# Replacements in a nanobody directed at a glutaredoxin family protein

The target is a glutaredoxin family protein from Vagococcus lutrae.

Target sequence: MKIKLYTTDSICPKCKLTKRKLNDMQLNYLEIIATDEDKKLLKEKGFLEFPVIVLNDNWEESWSGYRVDKLNELKE

Starting nanobody, numbered sequentially rather than by an antibody scheme: QVQLVETGGGLVQAGGSLRLSCAASGSISSIYGVGWFRQAPGKEREFVATINWIYGFPYYADSVKGRFTISRDNGKNMVYLQMHSLKPEDTAIYYCAAREGLGSERPEKYKYWGQGTQVTVSS

Here is the predicted structure of the unmutated complex.
């Protein structure tokens, strides 16, 4: 399973919570600090906050914010 | 509770087209994705395509990429599967299904299922 995590600068409490939860679950992820272009594209896709998570390069399985329900599903 | 009703199945010649429709009703605010599975006689239920209910991103099985298009109409709570270039191997019962969580290709993650509609592609 491939987990991409789009984040912003160090002022993102939901990014920190998401990373901590993934680390506690011992799940590897690729953090992508969003460029201005990434922020524009993510907003066009309908994401209104960070972090943005995408599974297996499949945007059909994506969400934004701190979603404990979605994170817990990753170990199911 | 979510209810799903498929329509649009039928008999079509190879190379032809069909559009399947899925009408969703009930507690649809909990739905994360809506997709299509198919089952031919003697075979396991096979993933075809799914669409994210929130963001509208589609995802397809390799066997249908470029031939099938999934879309949604949020105003009518409808999901459509437009099928082009149909082959005899596309013959199956097609099921609309809805999931509340992750697992795009995994039928056991889909909580709600329609009754199915028959698609028959003759050579």
């Amino acid at each position: 399973m491939k987990i991409k995590l789009y984040t912003t600068d160090s002022i993102c409490p939901k990014c920190k919570l998401t990373k901590r939860k993934l680390n506690d679950m011992q799940l590897n992820y690729l953090e992508i600090i969003a460029t201005d272009e990434d922020k524009k594209l993510l907003k066009e896709k309908g994401f209104l906050e960070f972090p943005v998570i995408v599974l297996n390069d499949n945007w059909e399985e994506s969400w934004s914010g701190y979603r404990v329900d979605k994170l817990n599903e990753l170990k199911e | 509770q979510v209810q799903l009703v498929e329509t649009g199945g039928g008999l079509v010649q190879a190379g032809g087209s069909l559009r399947l429709s899925c009408a969703a009703s009930g507690s649809i605010s909990s739905i994360y994705g809506v997709g299509w599975f198919r089952q031919a006689p003697g075979k396991e239920r096979e993933f075809v395509a799914t669409i994210n209910w929130i963001y509208g991103f589609p995802y397809y099985a390799d066997s249908v990429k470029g031939r099938f298009t999934i879309s949604r109409d949020n105003g009518k709570n409808m999901v459509y599967l437009q099928m082009h270039s149909l082959k005899p191997e596309d013959t199956a019962i097609y099921y609309c299904a809805a999931r509340e969580g992750l697992g795009s290709e995994r039928p056991e993650k889909y909580k709600y299922w329609g009754q199915g509609t028959q698609v028959t592609v003759s050579s």

All structures here are computed, so read every effect on binding as a prediction rather than a measurement.

## Mutant 1: L102P

Our model suggests that L102P severely hinders recognition of the target. In the binder's CDR3, Leu102 nestles among target Leu55, Glu61, Trp63, Lys70 and Glu73, and its backbone hydrogen-bonds to Glu73. With proline, no reliable complex emerges. Proline has a shorter reach, lacks an amide hydrogen and restricts the backbone, any of which could disturb this fit. The starting design stays.

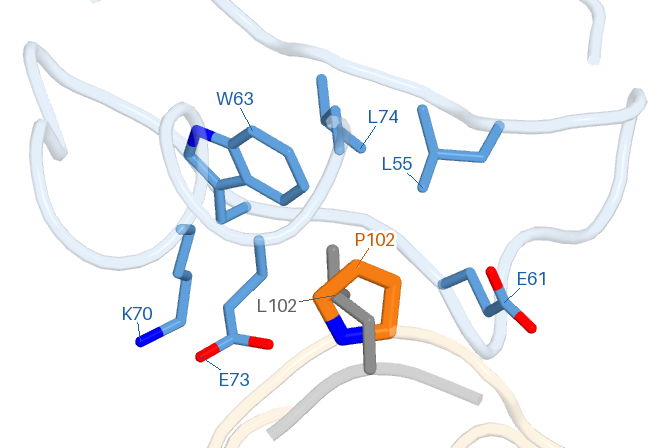
L102P, with the old side chain gray, the new one orange, and target Leu55, Glu61, Trp63, Lys70, Glu73 and Leu74 blue. These views use one predicted model apiece and draw its polar contacts as dashes; the text goes by what most predictions agree on, which may be fewer bonds.

## Mutant 2: Y59W

Here's the deal with Y59W: it is predicted to bind the target better. This CDR2 position rests against target Asn58 and Glu60 both before and after the replacement. Since the partners are unchanged, the broader indole ring may simply cover that loop more fully. Y59W is carried forward.

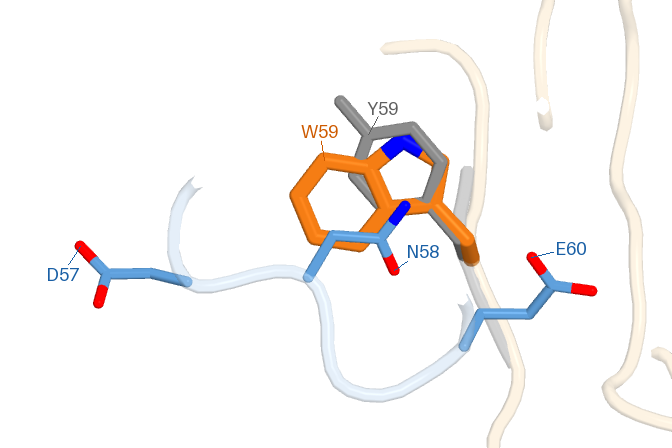
Y59W beside target Asp57, Asn58 and Glu60.

## Mutant 3: S104H

With S104H, binding is expected to decrease relative to the best design so far. The binder's Ser104, in CDR3, hydrogen-bonds to target Asn58 and Glu60 while leaning on Glu61. Histidine gives up both bonds and bonds to Glu61 instead. The small hydroxyl seems better placed to link Asn58 and Glu60, and we keep serine.

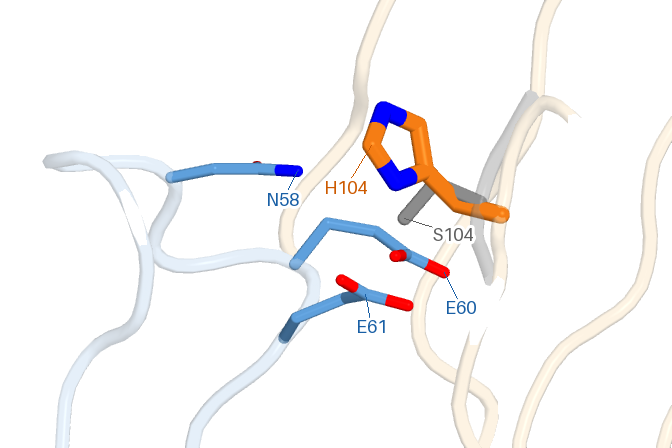
S104H with target Asn58, Glu60 and Glu61.

## Mutant 4: F57L

F57L brings a predicted gain in affinity. Leucine at this CDR2 position meets the same target residues as phenylalanine: Lys45, Phe47 and Trp59. Nearby, the binder's Tyr55 gains contact with target Trp63 and a hydrogen bond to Ser64. A smaller hydrophobic side chain may serve the same patch while letting its neighbor settle. The best design so far now carries Y59W and F57L.

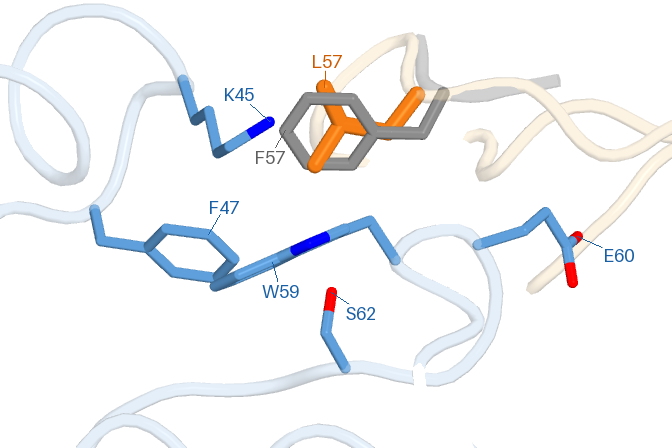
F57L facing target Lys45, Phe47 and Trp59.

## Mutant 5: P107E

The P107E mutant is predicted to bind about as well as the best design so far. Neither proline nor glutamate at this CDR3 position makes lasting contact with the target, which probably explains why such different chemistry matters so little. The replacement is not kept.

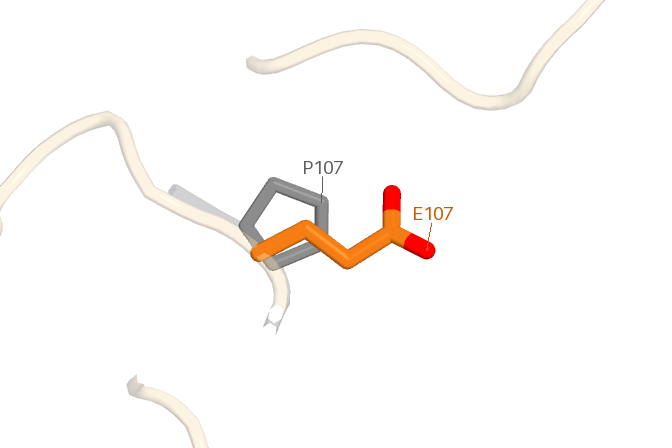
P107E, with no target residue near enough to be drawn.

## Mutant 6: N52Q

Against the best design so far, N52Q is predicted to make a much poorer binder. Asn52 in CDR2 lies against target Glu60 and forms hydrogen bonds involving both residues' backbones. Glutamine retains these and adds one to the backbone of target Ser62, while binder Tyr55 loses contact with target Trp63. These contacts do not readily explain so large a drop, though the extra methylene may strain a close fit. Asparagine stays.

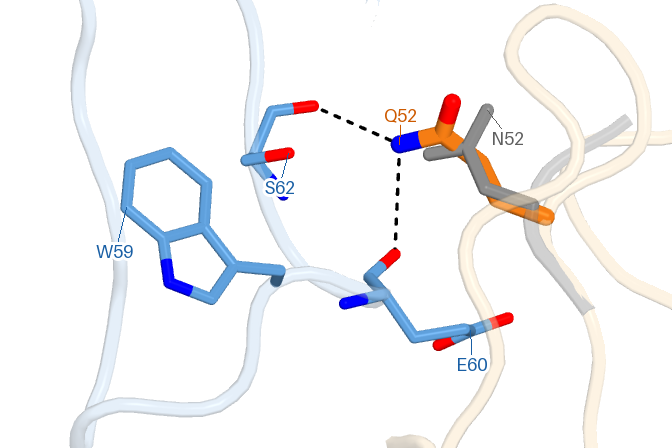
N52Q alongside target Trp59, Glu60 and Ser62.

## Mutant 7: G101Y

Our model suggests that G101Y greatly hinders recognition. Gly101 in CDR3 only grazes target Lys70 and Glu73, whereas tyrosine lies against target Trp63. Meanwhile, binder Thr50 loses its hydrogen bond to target Glu60, and binder Tyr55 parts from target Trp63 and Ser64. Accommodating the ring apparently shifts the binder at CDR2's expense, and the mutant is set aside.

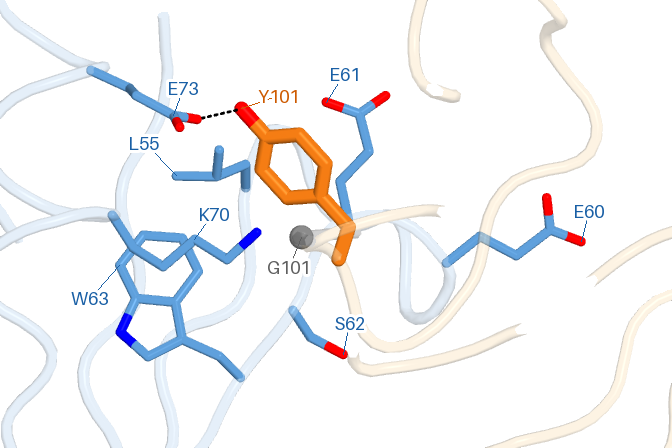
G101Y, with the old binder laid onto the new pose, near target Trp63, Lys70 and Glu73.

## Mutant 8: Y32L, I51V, Y55R

Taken together, Y32L, I51V and Y55R give far worse predicted binding. In CDR1, Leu32 still touches target Lys70 but lacks tyrosine's hydrogen bond to the Ser62 backbone. In CDR2, Val51 only skims target Glu60, as isoleucine does. Binder Arg55 stays against target Gly46 and Phe47 and bonds to the Gly46 backbone, but loses Trp63 and Ser64.

Elsewhere, binder Trp59 reaches target Asp57, and binder Leu102 leaves target Lys70. The lost tyrosine hydrogen bonds are plausible causes, but no replacement is isolated. None is kept.

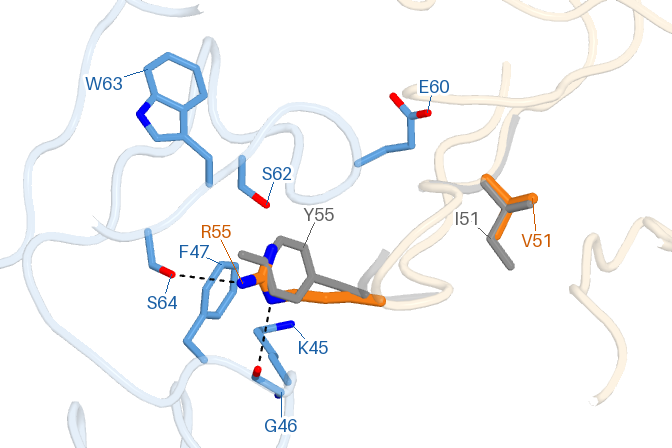
Y55R and I51V, with target residues including Gly46, Phe47, Glu60 and Ser64.

## Mutant 9: L102Y

With L102Y, binding is expected to fall sharply relative to the best design so far. Tyrosine touches all of leucine's target partners plus Leu74, but the backbone hydrogen bond to Glu73 disappears. Binder Ser104 gains a bond to target Glu61, and binder Tyr55 loses target Trp63. The ring may be too bulky to let the CDR3 backbone sit as before: touching more residues need not mean fitting better. Leucine stays.

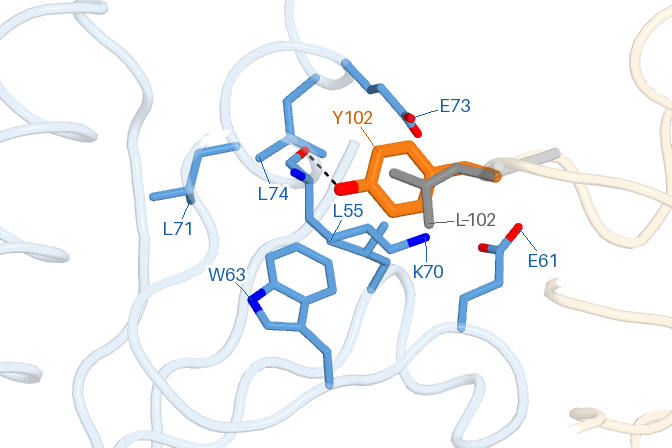
L102Y among target Leu55, Trp63, Lys70, Glu73 and Leu74.

## Mutant 10: Y32R, R99K, L102I

Y32R, R99K and L102I bring a large predicted loss of affinity. Beforehand, binder Tyr32 bonds to the target's Ser62 backbone, Arg99 in CDR3 forms a salt bridge with target Glu60, and binder Leu102 fits between the target's strands and helix. The mutant cannot be placed confidently, so its contacts are unknown. Lysine preserves charge and isoleucine hydrophobicity, yet both alter shape, so we cannot blame Y32R alone. All are dropped.

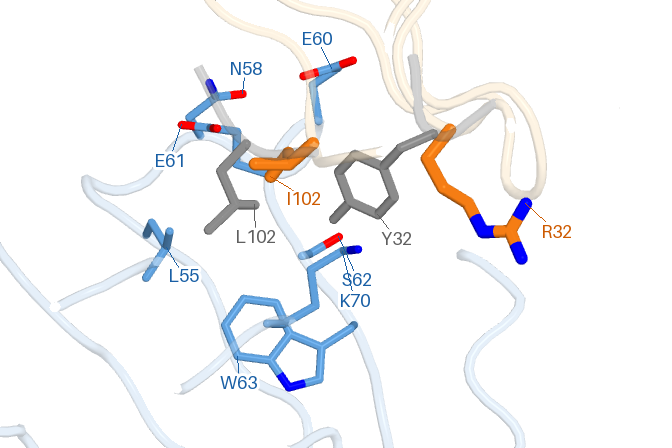
L102I and Y32R laid onto the earlier design's pose, near target Leu55, Ser62, Trp63 and Lys70.

## Mutant 11: Y32L, Y55W, L102S

The mutant with Y32L, Y55W and L102S is predicted to bind much less tightly than the best design so far. It removes the tyrosine hydroxyls available to bond with target Ser62 and Ser64, and puts a small polar group where leucine meets target Leu55 and Trp63. No dependable binding arrangement results. Polar and hydrophobic losses may compound each other, and we keep none of the replacements.

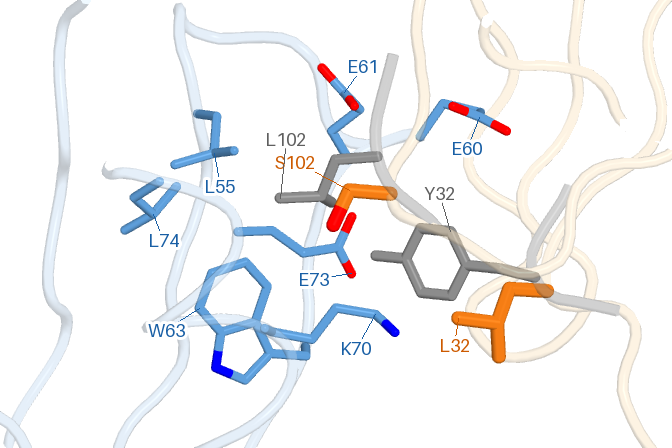
L102S and Y32L laid onto the earlier design's pose, near target Leu55, Trp63, Lys70 and Glu73.

## Mutant 12: G33V, I51V, L57I

Against the best design so far, G33V, I51V and L57I are predicted to leave a far poorer binder. Gly33 in CDR1 and Ile51 in CDR2 only brush target Glu60, while binder Leu57 rests on target Lys45, Phe47 and Trp59. The mutant has no trustworthy pose. Branching close to the backbone at binder positions 33 and 57 might cause crowding, but the effects cannot be separated. The set is discarded.

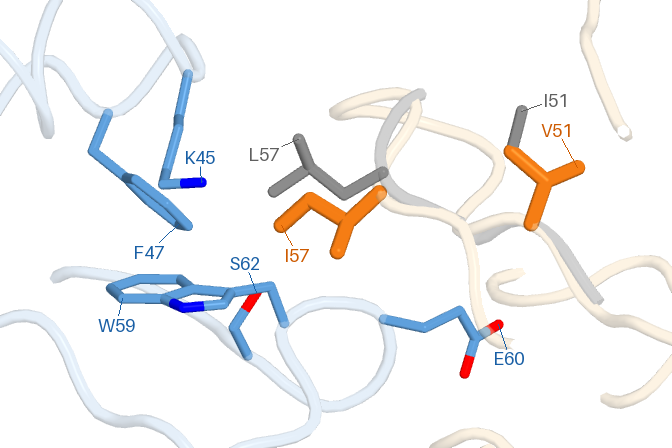
L57I and I51V laid onto the earlier design's pose, by target Lys45, Phe47, Trp59 and Glu60.

## Mutant 13: S104G

Our model suggests that S104G hinders recognition. Glycine makes a backbone hydrogen bond to target Glu61, but serine's bonds to Asn58 and Glu60 vanish. Binder Arg99 gains a salt bridge to target Glu61, and binder Tyr55 loses target Trp63. Both histidine and glycine forfeit the same serine bonds, supporting the inference that the hydroxyl matters. Serine remains.

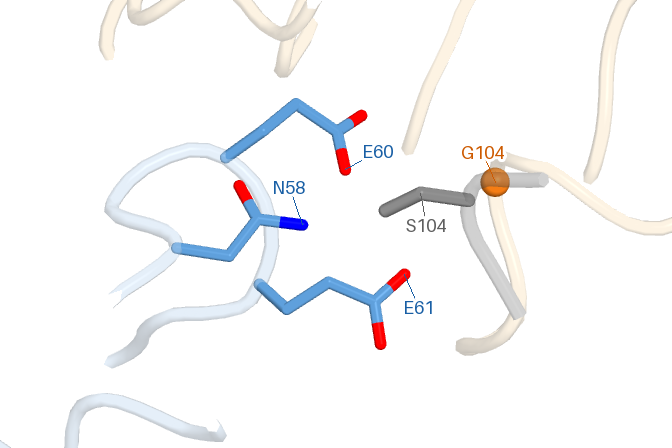
S104G next to target Asn58, Glu60 and Glu61.

## Mutant 14: L102P

Here is L102P in a binder carrying Y59W and F57L: predicted binding is again far worse. Leucine's packing and its backbone bond to target Glu73 give way to a complex too uncertain to interpret. The CDR2 improvements apparently cannot offset proline here, so leucine is retained.

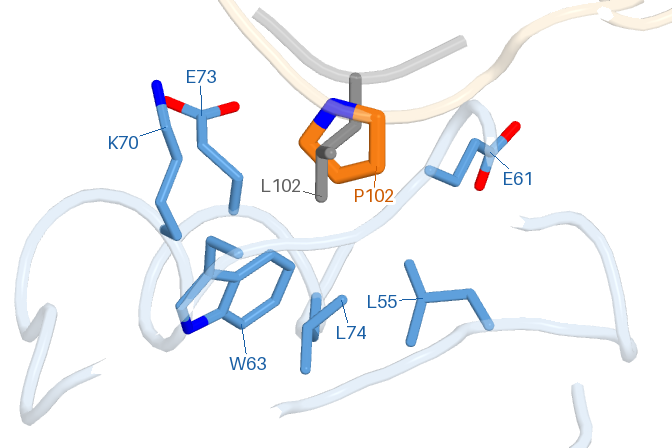
L102P amid target Leu55, Glu61, Trp63, Lys70 and Glu73.

## Mutant 15: G103R

Once G103R is introduced, binding is expected to drop steeply relative to the best design so far. Gly103 in CDR3 hydrogen-bonds through its backbone to target Glu61. With arginine, the model finds no convincing placement. Despite the acidic neighborhood, this close backbone approach probably leaves no room for a long side chain. Glycine stays.

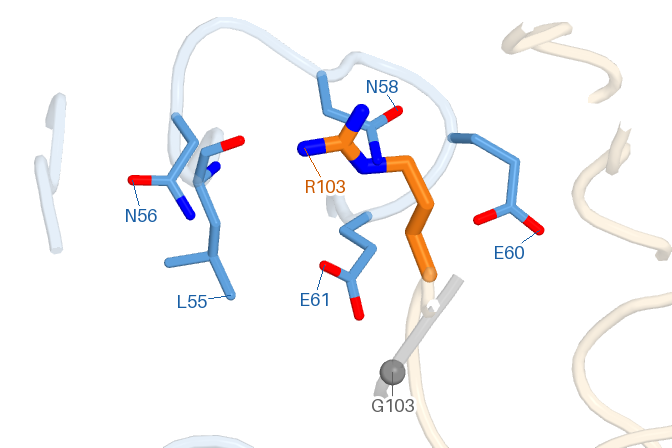
G103R laid onto the earlier design's pose, near target Leu55, Asn58, Glu60 and Glu61.

## Mutant 16: T50N

T50N leaves predicted affinity roughly level. Both threonine and asparagine at this CDR2 position touch target Glu60 and hydrogen-bond to it. Binder Trp59, Arg99 and Leu102 gain contacts with target Asp57, Glu61 and Leu74, respectively. However, binder Asn52 loses its backbone's bond to target Glu60, and binder Tyr55 loses target Trp63. The changes may balance out, and we keep threonine.

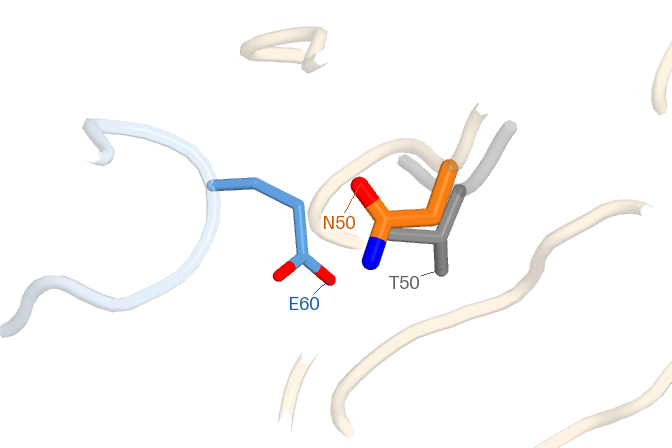
T50N beside target Glu60.

## Mutant 17: G33K

The G33K mutant is expected to bind far less tightly than the best design so far. Binder Gly33 makes only glancing contact with target Glu60. Lysine could in principle pair with that acid, yet no well-defined complex appears. As may also be true of the mutant containing G33V, space could be the limit. Glycine is retained.

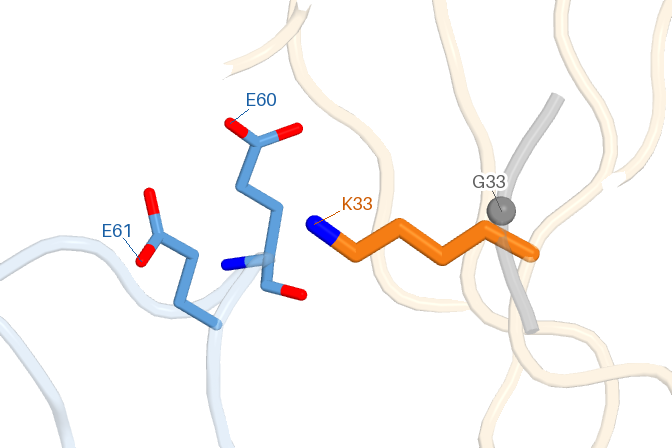
G33K near target Glu60 and Glu61.

## Mutant 18: I51V, I54K, G101K

Against the best design so far, I51V, I54K and G101K are predicted to make a better binder. In CDR2, position 51 still scarcely meets target Glu60, and position 54 has no persistent target contact before or after. Binder Lys101 goes beyond glycine's faint contacts to lie along target Glu73 and form a salt bridge with Glu76. Binder Asn52 gains a bond to the backbone of target Trp59, while binder Tyr55 loses target Trp63.

A flexible cation may suit this acidic edge better than tyrosine's rigid ring, although G101K is not tested alone and cannot take sole credit. All three replacements are carried forward.

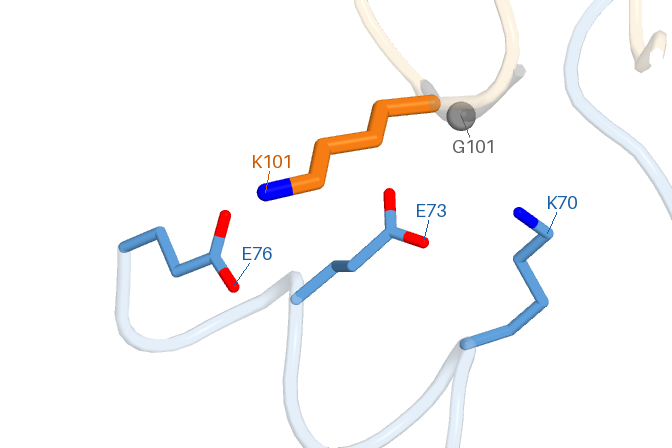
G101K with target Lys70, Glu73 and Glu76.

## Mutant 19: Y55R, L57N, L102Y

Our model suggests that Y55R, L57N and L102Y together strongly hinder recognition. Binder Arg55 remains on target Gly46 and Phe47, trading the Ser64 hydrogen bond for bonds to target Trp59 and Ser62. Binder Asn57 bonds to the target's Lys45 backbone and still touches its Trp59, but leaves Phe47. Binder Tyr102 contacts target Met1, Leu55 and Glu61, losing Trp63, Lys70 and Glu73.

Binder Asn52 and Trp59 also lose contacts with the target's Glu60 loop. The new polar bonds seem a poor exchange for the lost packing, and L102Y is already unfavorable alone. The mutant is not kept.

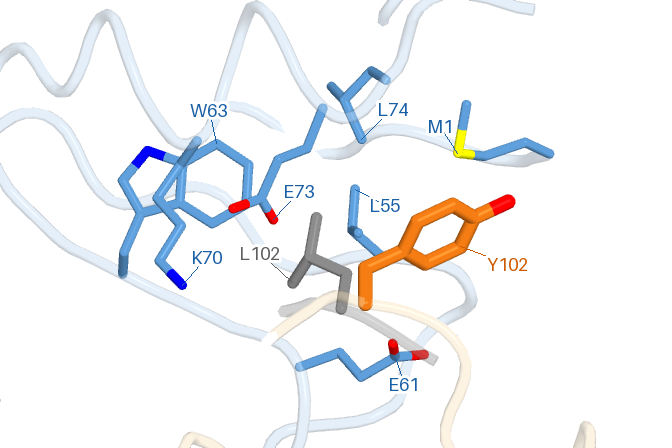
L102Y with target residues including Met1, Leu55, Glu61 and Trp63.

## What the predictions favor

The best design overall is mutant 18, which carries I51V, I54K, F57L, Y59W and G101K. Its interface is modeled with confidence, and it is predicted to bind far better than the starting nanobody.

Final sequence: QVQLVETGGGLVQAGGSLRLSCAASGSISSIYGVGWFRQAPGKEREFVATVNWKYGLPWYADSVKGRFTISRDNGKNMVYLQMHSLKPEDTAIYYCAAREKLGSERPEKYKYWGQGTQVTVSS

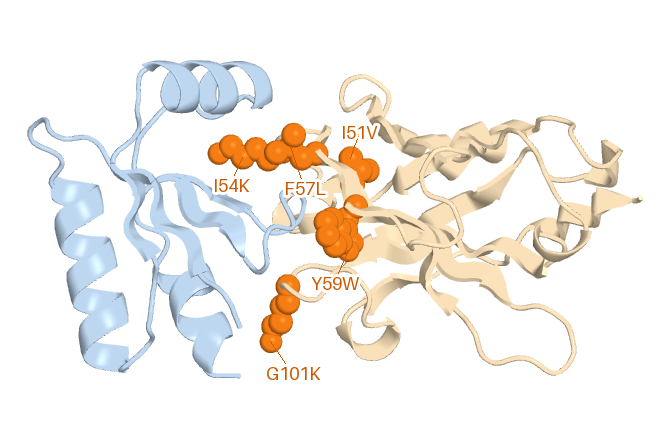
The final complex, with the target pale blue, the binder pale orange, and side chains that differ from the start as orange spheres.

The predictions favor a binder that surrounds target Glu60 and its neighbors with well-placed polar groups. On the binder, that means threonine or asparagine at 50, asparagine rather than glutamine at 52, and serine at 104. Binder Arg99 supplies salt bridges, while Tyr32 and Tyr55 add hydrogen bonds, although none of these three is tested alone.

For packing, the favored binder residues are tryptophan at 59, leucine at 57 against target Phe47 and Trp59, and especially leucine at 102 against target Leu55 and Trp63, with its backbone bonded to Glu73. Lysine at binder position 101 appears to suit target Glu76, with the caveat that it arrives alongside other replacements.

The predictions argue against proline or tyrosine at binder position 102, tyrosine at 101, and long side chains in place of Gly33 or Gly103. Complementary charge appears useful against this target only where there is room for it.